The PIN domain of Staphylococcus aureus poses a problem of mixed chemistry. At the site considered here, nonpolar side chains lie among amides, carboxylates and exposed backbone groups, so a binder must cover the greasy patches without stranding their polar neighbours. All structures and outcomes below are computed, with binding assessed from modelled complexes rather than by experiment.

Target sequence: MMAIDYNLNNTELPVEKDIFIDNNILIYLFNPNTVNDYGYSNFLSDALEKNCKLYINSQVISEFVNTLCRVSFYEYKNQNSLPPNYDYKREFRNTEYFQTVYQGALQIVSNEILPITTVSTIDLQHITSSLLYNHELLDYNDCIIVSQCLAENIAIVTHDRDIINCSENIEVYHY

Starting minibinder, 76 residues: MSDRQEEGVREKAEKYFPDNPEAKAEAIEIAQVFYDYFRTGSKKLQIELFLKRKAFNNKYGNFGLSMLYDPDEAVE

Predicted complex (target, then binder):
Amino acid sequence: MMAIDYNLNNTELPVEKDIFIDNNILIYLFNPNTVNDYGYSNFLSDALEKNCKLYINSQVISEFVNTLCRVSFYEYKNQNSLPPNYDYKREFRNTEYFQTVYQGALQIVSNEILPITTVSTIDLQHITSSLLYNHELLDYNDCIIVSQCLAENIAIVTHDRDIINCSENIEVYHY
Amino acid sequence: MSDRQEEGVREKAEKYFPDNPEAKAEAIEIAQVFYDYFRTGSKKLQIELFLKRKAFNNKYGNFGLSMLYDPDEAVE
């Protein structure tokens, strides 16, 4: 059975829909350096206008912060012509630039993401061994998110083709 | 904003945008929208705040905007 996908270019977002926001969407919406958001800013403004309830969990927030730091690491290496073996943990994390990016990411979470979302608790007992054992396209983190959405009967918004094409019966909004 | 909130916002705007008066002015305007949203709970202001933040970041690409205000200070 395949995901039930709704392409937002030709599908209207329902009023009062419960929707889980995947990390890649948080990146498109809230990374200050995002160039192309694929239209997800329109998704968010429309969802708020329609009183949709927007869910996140600690996993997608962790991925959001880590992604901002990792992208900034590669930008820092490129801008300073640093060698490929310049170390993230032992060298980059000790820089003032890293401290600025990390604190900025945490401020975005507290001041921009949390005020418009509802934090949902991860319940690993909802994850079936069948999902974890037989997943075709999904890594462990994706399996957790899909399992949570299935158990709580919540749709997901994501740009991740692996989730859009997965064999689970979830509702997926995407561009 | 209250006088205390405005003073704090202006201080932080000078800290994070010292050499860009256009960004400084726009960030202060957005902080006003933030405090109005937090005080009233207005859905219209919530959407306005998101769109203004997005437009600001598209223009200036800077983490400083999120540093200007704090939800905990909004209950002051």
């Amino acid at each position: 059975m395949m995901a039930i996908d709704y392409n937002l270019n030709n599908t209207e977002l329902p009023v009062e829909k419960d929707i889980f926001i995947d990390n890649n969407i948080l990146i498109y919406l809230f990374n200050p350096n995002t160039v192309n958001d694929y239209g997800y800013s329109n998704f968010l403004s429309d969802a708020l206008e329609k009183n949709c309830k927007l869910y996140i969990n600690s996993q997608v927030i962790s991925e959001f912060v880590n992604t901002l730091c990792r992208v900034s690491f590669y930008e820092y290496k490129n801008q300073n012509s640093l060698p490929p073996n310049y170390d993230y943990k032992r060298e980059f994390r000790n820089t003032e630039y890293f401290q600025t990016v990390y604190q900025g990411a945490l401020q975005i979470v507290s001041n921009e993401i949390l005020p418009i979302t509802t934090v949902s608790t991860i319940d690993l007992q909802h994850i079936t061994s069948s999902l974890l054992y037989n997943h075709e396209l999904l890594d462990y983190n994706d399996c957790i998110i899909v399992s949570q959405c299935l158990a709580e009967n919540i749709a997901i918004v994501t740009h991740d083709r692996d989730i859009i094409n997965c064999s689970e019966n979830i509702e997926v909004y995407h561009y | 904003m209250s006088d205390r909130q405005e003073e704090g916002v202006r201080e932080k705007a000078e800290k994070y945008f010292p050499d860009n008066p256009e960004a400084k002015a726009e960030a202060i305007e957005i902080a006003q929208v933030f405090y109005d949203y937090f005080r009233t709970g207005s859905k219209k202001l919530q959407i306005e705040l998101f769109l203004k933040r997005k437009a600001f970041n598209n223009k200036y690409g800077n983490f400083g905007l999120s540093m200007l205000y704090d939800p905990d200070e909004a209950v002051e």

The binder engages mainly through helices 3 and 4. Each design changes binder residues in the parent, the best sequence up to that point, and is compared with it.

## Design 1: L45P

L45, in helix 3, has no stable contact with the target. Carrying L45P, the binder is predicted to bind like the parent, which is retained. Proline makes no stable contact either, and binder Q46 loses its packing against target L48. Although proline usually strains a helix, it appears tolerated here.

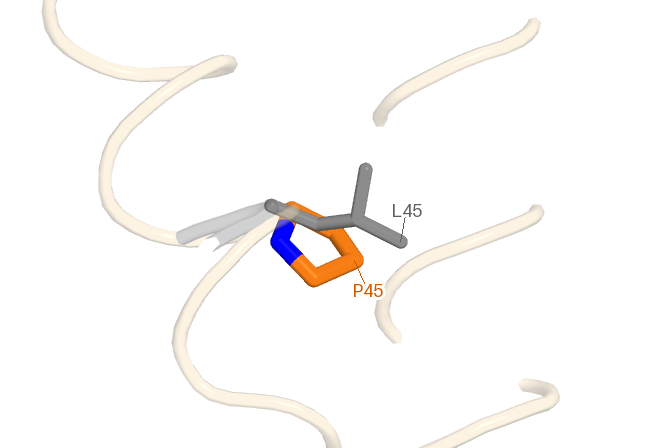
Binder change L45P, with the old side chain gray and the new orange; target residues, blue in other close-ups, are too distant to appear. The close-ups each come from a single predicted structure, whose polar contacts are dashed; the description keeps to bonds found in a majority of the models.

## Design 2: F50M and G61E

F50, in helix 3, rests against target L29, F30, S41 and L44, while loop residue G61 grazes target P32 and N33. The variant's predicted affinity falls sharply, and no reliable binding arrangement emerges. Methionine may fill the patch less well than an aromatic ring, or the loop may need glycine's flexibility.

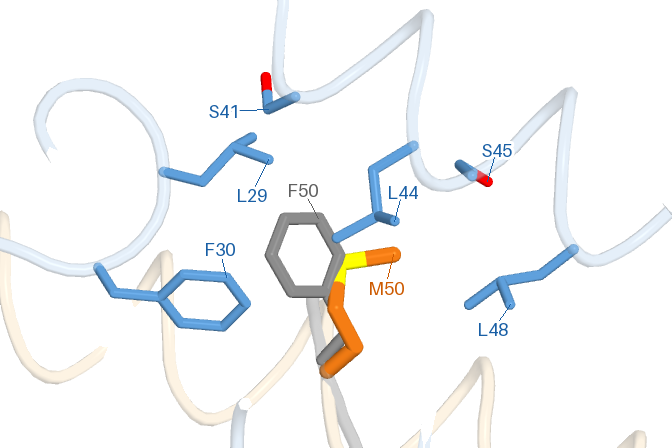
F50M beside target L29, F30, S41 and L44.

## Design 3: K43V and Q46L

In helix 3, K43 hydrogen-bonds to target N51, and Q46 lies against target L48 and I116. Our model estimates that the pair of changes greatly diminishes binding, leaving the binder's placement uncertain. Valine cannot supply a side-chain hydrogen bond, but either change could be responsible.

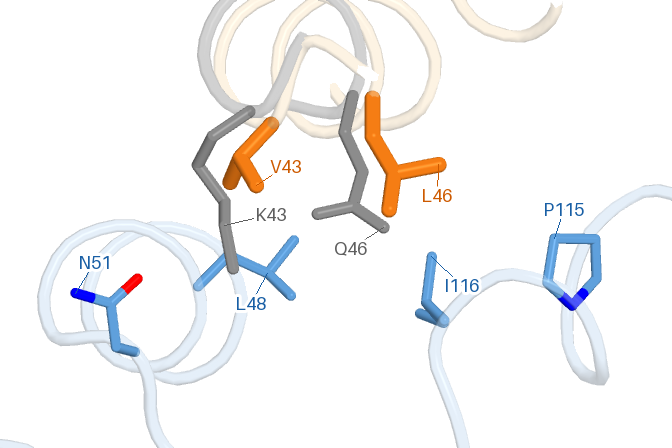
K43V and Q46L, overlaid on the parent's pose, near target L48, N51 and I116.

## Design 4: F63P

F63, in helix 4, covers target P32, L68, V101, G104 and I108. Predicted affinity with F63P is severely compromised, and the complex cannot be modelled with confidence. Proline probably both uncovers this nonpolar surface and disturbs the helix.

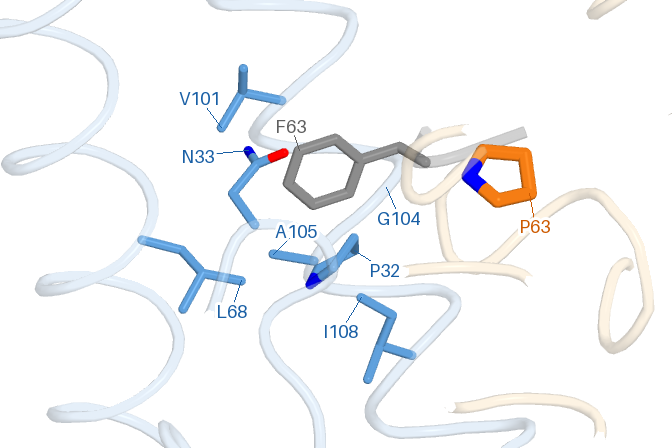
F63P, overlaid on the parent's pose, facing target P32, L68, V101 and I108.

## Design 5: K43Y and P71T

K43 bonds to target N51, and loop residue P71 leans on target N111. Carrying both changes, the binder is expected to bind worse than the parent. Y43 keeps the hydrogen bond to N51 and T71 forms one to N111, so the contacts do not explain the decline.

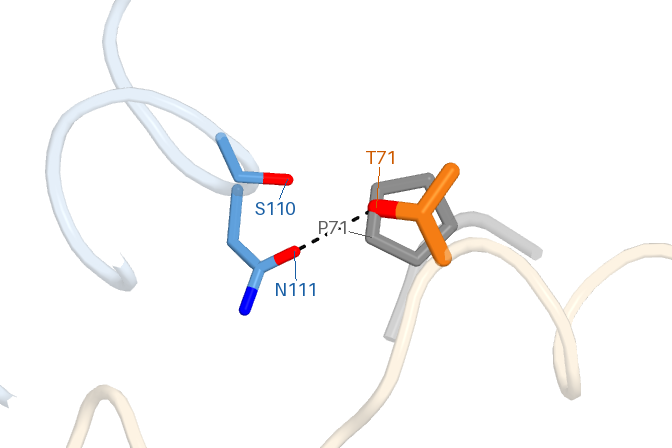
P71T beside target S110 and N111.

## Design 6: F34I

F34, in helix 2, only brushes target N111. The F34I variant's predicted affinity increases, and it becomes the parent. Isoleucine has no stable target contact. Binder K43 gains a hydrogen bond to the backbone of target L48, while target N111 loses its backbone hydrogen bond from binder Y69 and its packing with binder P71. The benefit may be indirect, through how the binder's helices settle.

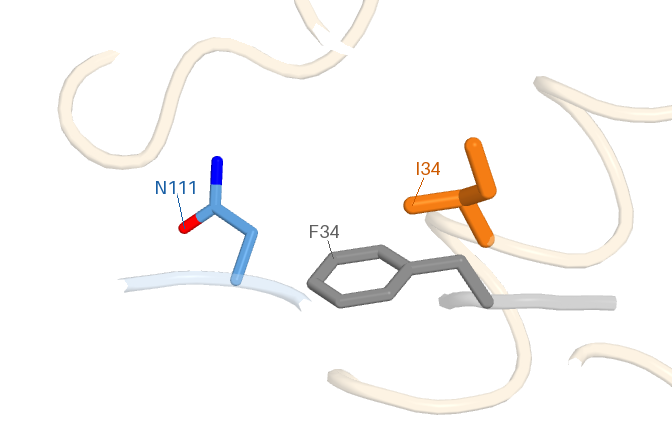
F34I near target N111.

## Design 7: F63I

F63 still occupies the patch around target V101 and I108. Our model estimates that F63I boosts binding, and the change is carried forward. Isoleucine keeps the ring's partners except target L68, and binder S66 gains a hydrogen bond to target E112. A smaller hydrophobic residue that, unlike proline, preserves the helix may let it seat better.

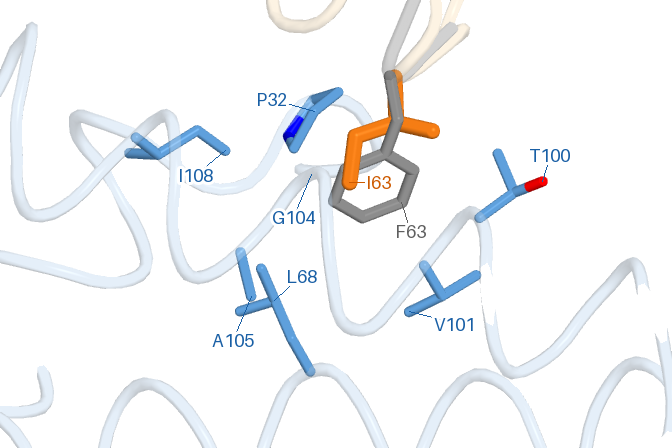
F63I among target P32, L68, V101, G104 and I108.

## Design 8: F38L

F38 reaches from helix 2 to target N111 and P115. With F38L, computed affinity is badly compromised. Leucine holds neither contact, and the bond from binder S66 to target E112 disappears, suggesting that the longer ring braces this binding arrangement.

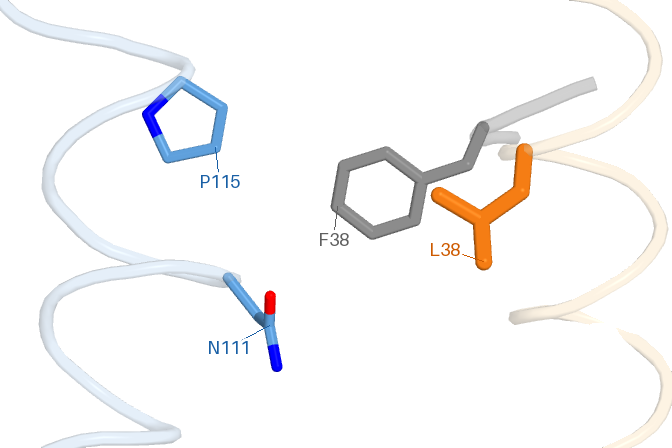
F38L near target N111 and P115.

## Design 9: K43R

K43 donates a hydrogen bond to target N51. Carrying K43R, the binder is predicted to bind less well than the parent. Yet arginine bonds to both N51 and the backbone of target L48, and binder Q46 gains a bond to the backbone of target P115. These contacts leave the loss unexplained: added hydrogen bonds need not improve a design.

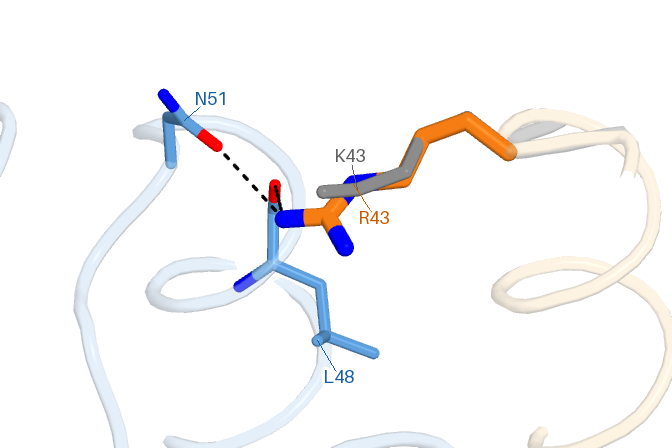
K43R beside target L48 and N51.

## Design 10: I47V

I47, in helix 3, sits against target L48 and E49. The I47V variant's modelled affinity is about the same, and the parent stays. Valine keeps both contacts, so isoleucine's extra carbon seems dispensable.

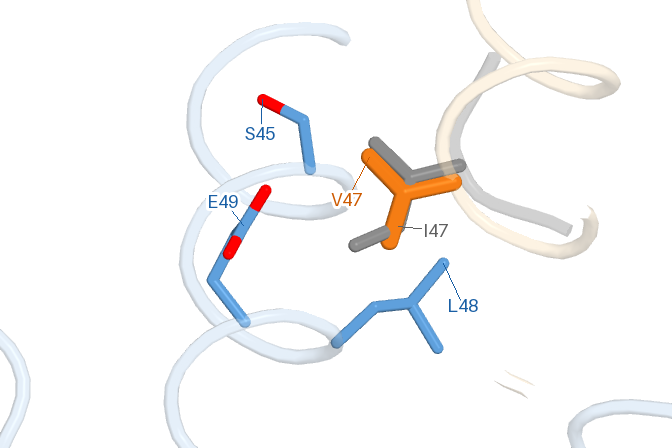
I47V facing target S45, L48 and E49.

## Design 11: N58H

N58, in helix 3, scarcely reaches target T34. Our model estimates that N58H diminishes binding. Histidine finds no stable partner, and the loss of so faint a contact offers little explanation.

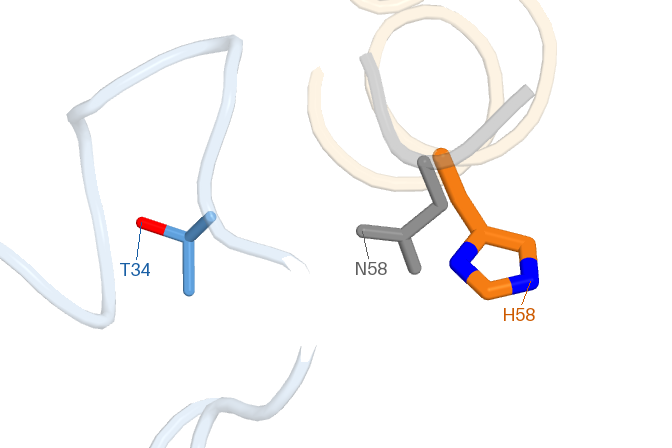
N58H near target T34.

## Design 12: N57A

N57, in helix 3, rests on target P32. Predicted affinity with N57A is heavily compromised, and no dependable complex results. Alanine is probably too short to reach this target loop, and it also lacks the polar amide.

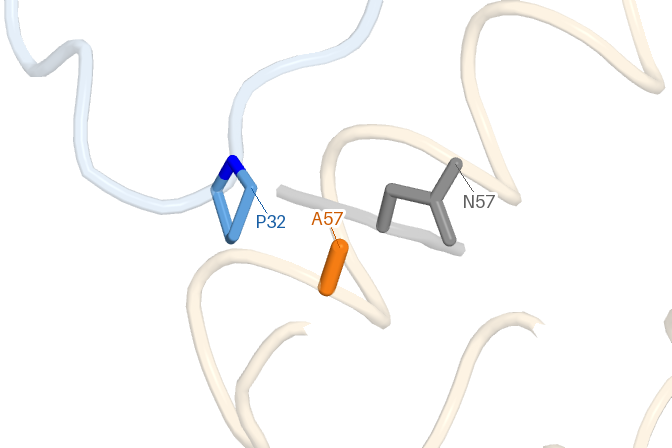
N57A beside target P32.

## Design 13: I47R

I47 lies against target L48 and E49. Carrying I47R, the binder is expected to bind far worse than the parent, with no well-defined placement. Although arginine could in principle pair with E49, the position seems to need a compact nonpolar group, consistent with its tolerance of valine.

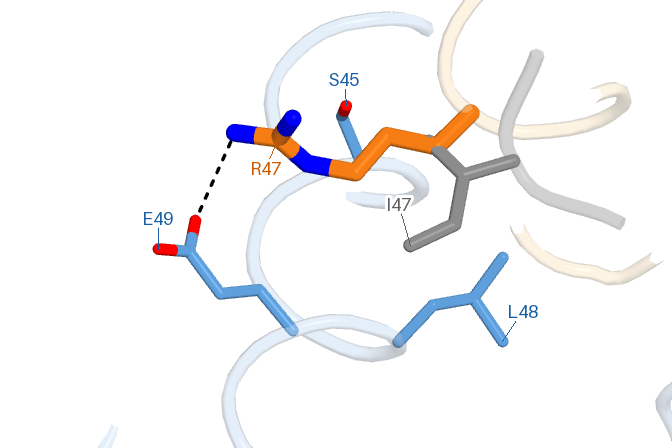
I47R facing target S45, L48 and E49.

## Design 14: N57S and N58F

N57 meets target P32, and N58 skims target T34. The double variant's predicted affinity drops steeply, and its docking becomes uncertain. Shortening residue 57 and enlarging residue 58 each prove unfavourable in earlier designs, so both may contribute.

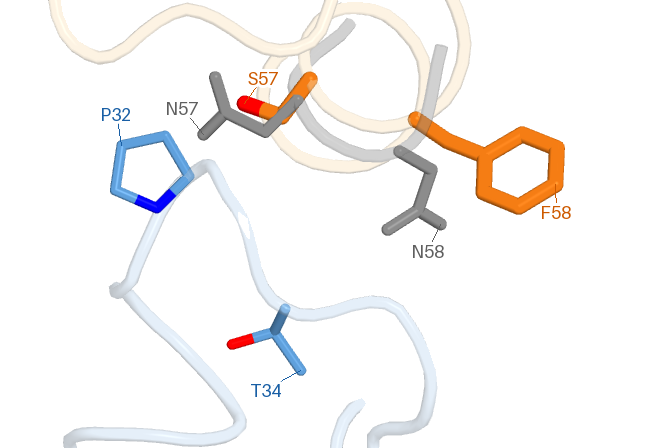
N57S and N58F near target P32 and T34.

## Design 15: N62Y and E73K

N62, in helix 4, lightly touches target P32 and N33; loop residue E73 has no stable target contact. Our model estimates that the pair boosts binding, and both changes are kept.

The binder shifts, with Y62 lying against target P32, V101 and G104, while K73 makes no stable contact. Binder I47 now also meets target S45, and binder R53 and N57 gain hydrogen bonds to the target's N111 backbone and E112, respectively. Binder F38 leaves target N111 and P115, and binder Q46 leaves target I116. Burial of the tyrosine ring is a plausible cause, but it is not separated from the charge reversal at position 73.

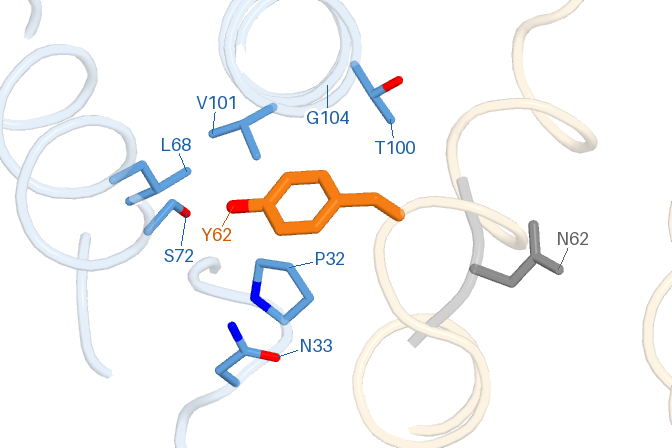
N62Y, with the old binder overlaid on the new pose, near target P32, V101 and G104.

## Design 16: N58H

In the new parent, N58 grazes target P32 and T34. Computed affinity with N58H is severely compromised, even though histidine hydrogen-bonds to the backbone of P32. A ring may be too bulky beside this target loop, which would fit every variant tried at position 58.

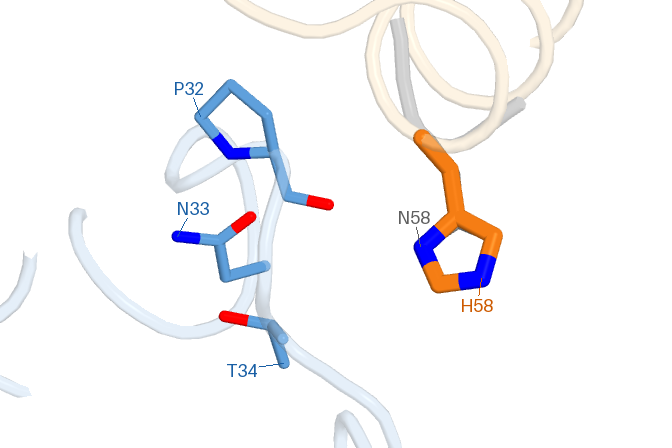
N58H beside target P32, N33 and T34.

## Design 17: K43R

K43 now lies along target L48 and E49 while bonding to target N51. Carrying K43R, the binder is predicted to bind far worse than the parent and cannot be placed reliably. Lysine's slim chain may fit where the broader groups of arginine and tyrosine do not.

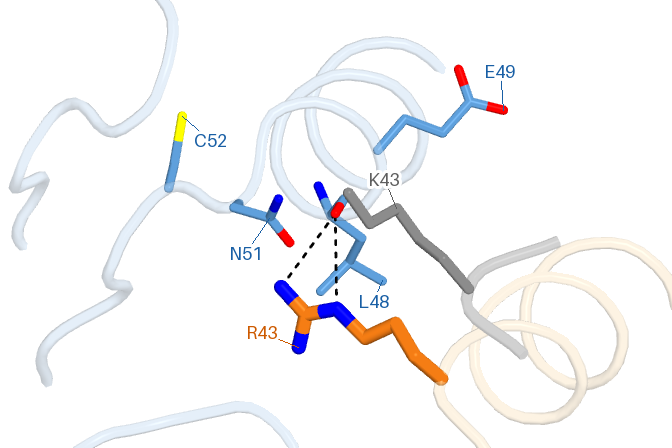
K43R among target L48, E49, N51 and C52.

## What the predictions favor

Design 15 is the best overall. It carries F34I, N62Y, F63I and E73K, and is predicted to bind far better than the start, through a confidently modelled interface.

Final sequence: MSDRQEEGVREKAEKYFPDNPEAKAEAIEIAQVIYDYFRTGSKKLQIELFLKRKAFNNKYGYIGLSMLYDPDKAVE

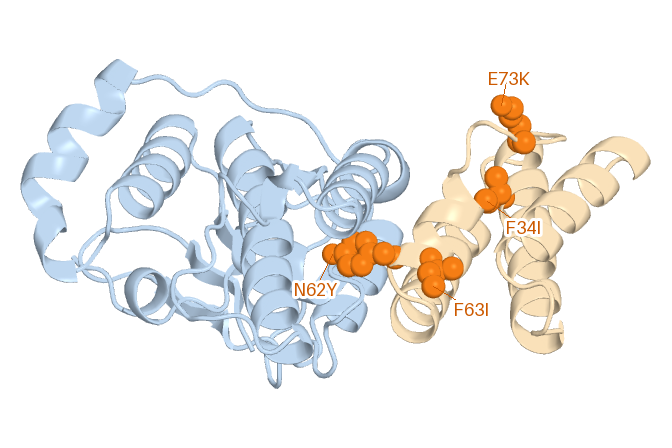
The final complex, with the target pale blue, the binder pale orange and side chains changed from the start as orange spheres.

The predictions favor nonpolar cover of two target patches. From helix 3, aromatic F50 meets target L29, F30 and L44, beside a compact isoleucine or valine at binder position 47. From helix 4, Y62 covers target P32, V101 and G104, and L65 meets target P32 and I108. Isoleucine is favored at binder position 63, although it is no longer a principal contact after the shift.

Polar contacts frame these patches. Lysine is preferred at binder position 43, facing target N51, and asparagine at 57 and 58, beside the target's P32 loop. Binder K54 forms a salt bridge with target D37, and binder R53 and Y69 engage target N111 and E112, though these three binder positions are untested.

The predictions disfavor arginine at binder position 43 or 47, a shortened side chain at 57, a ring at 58, proline at 63 and, at least before the shift, leucine at 38. Across these designs, side-chain fit appears to matter more than the chance of another hydrogen bond.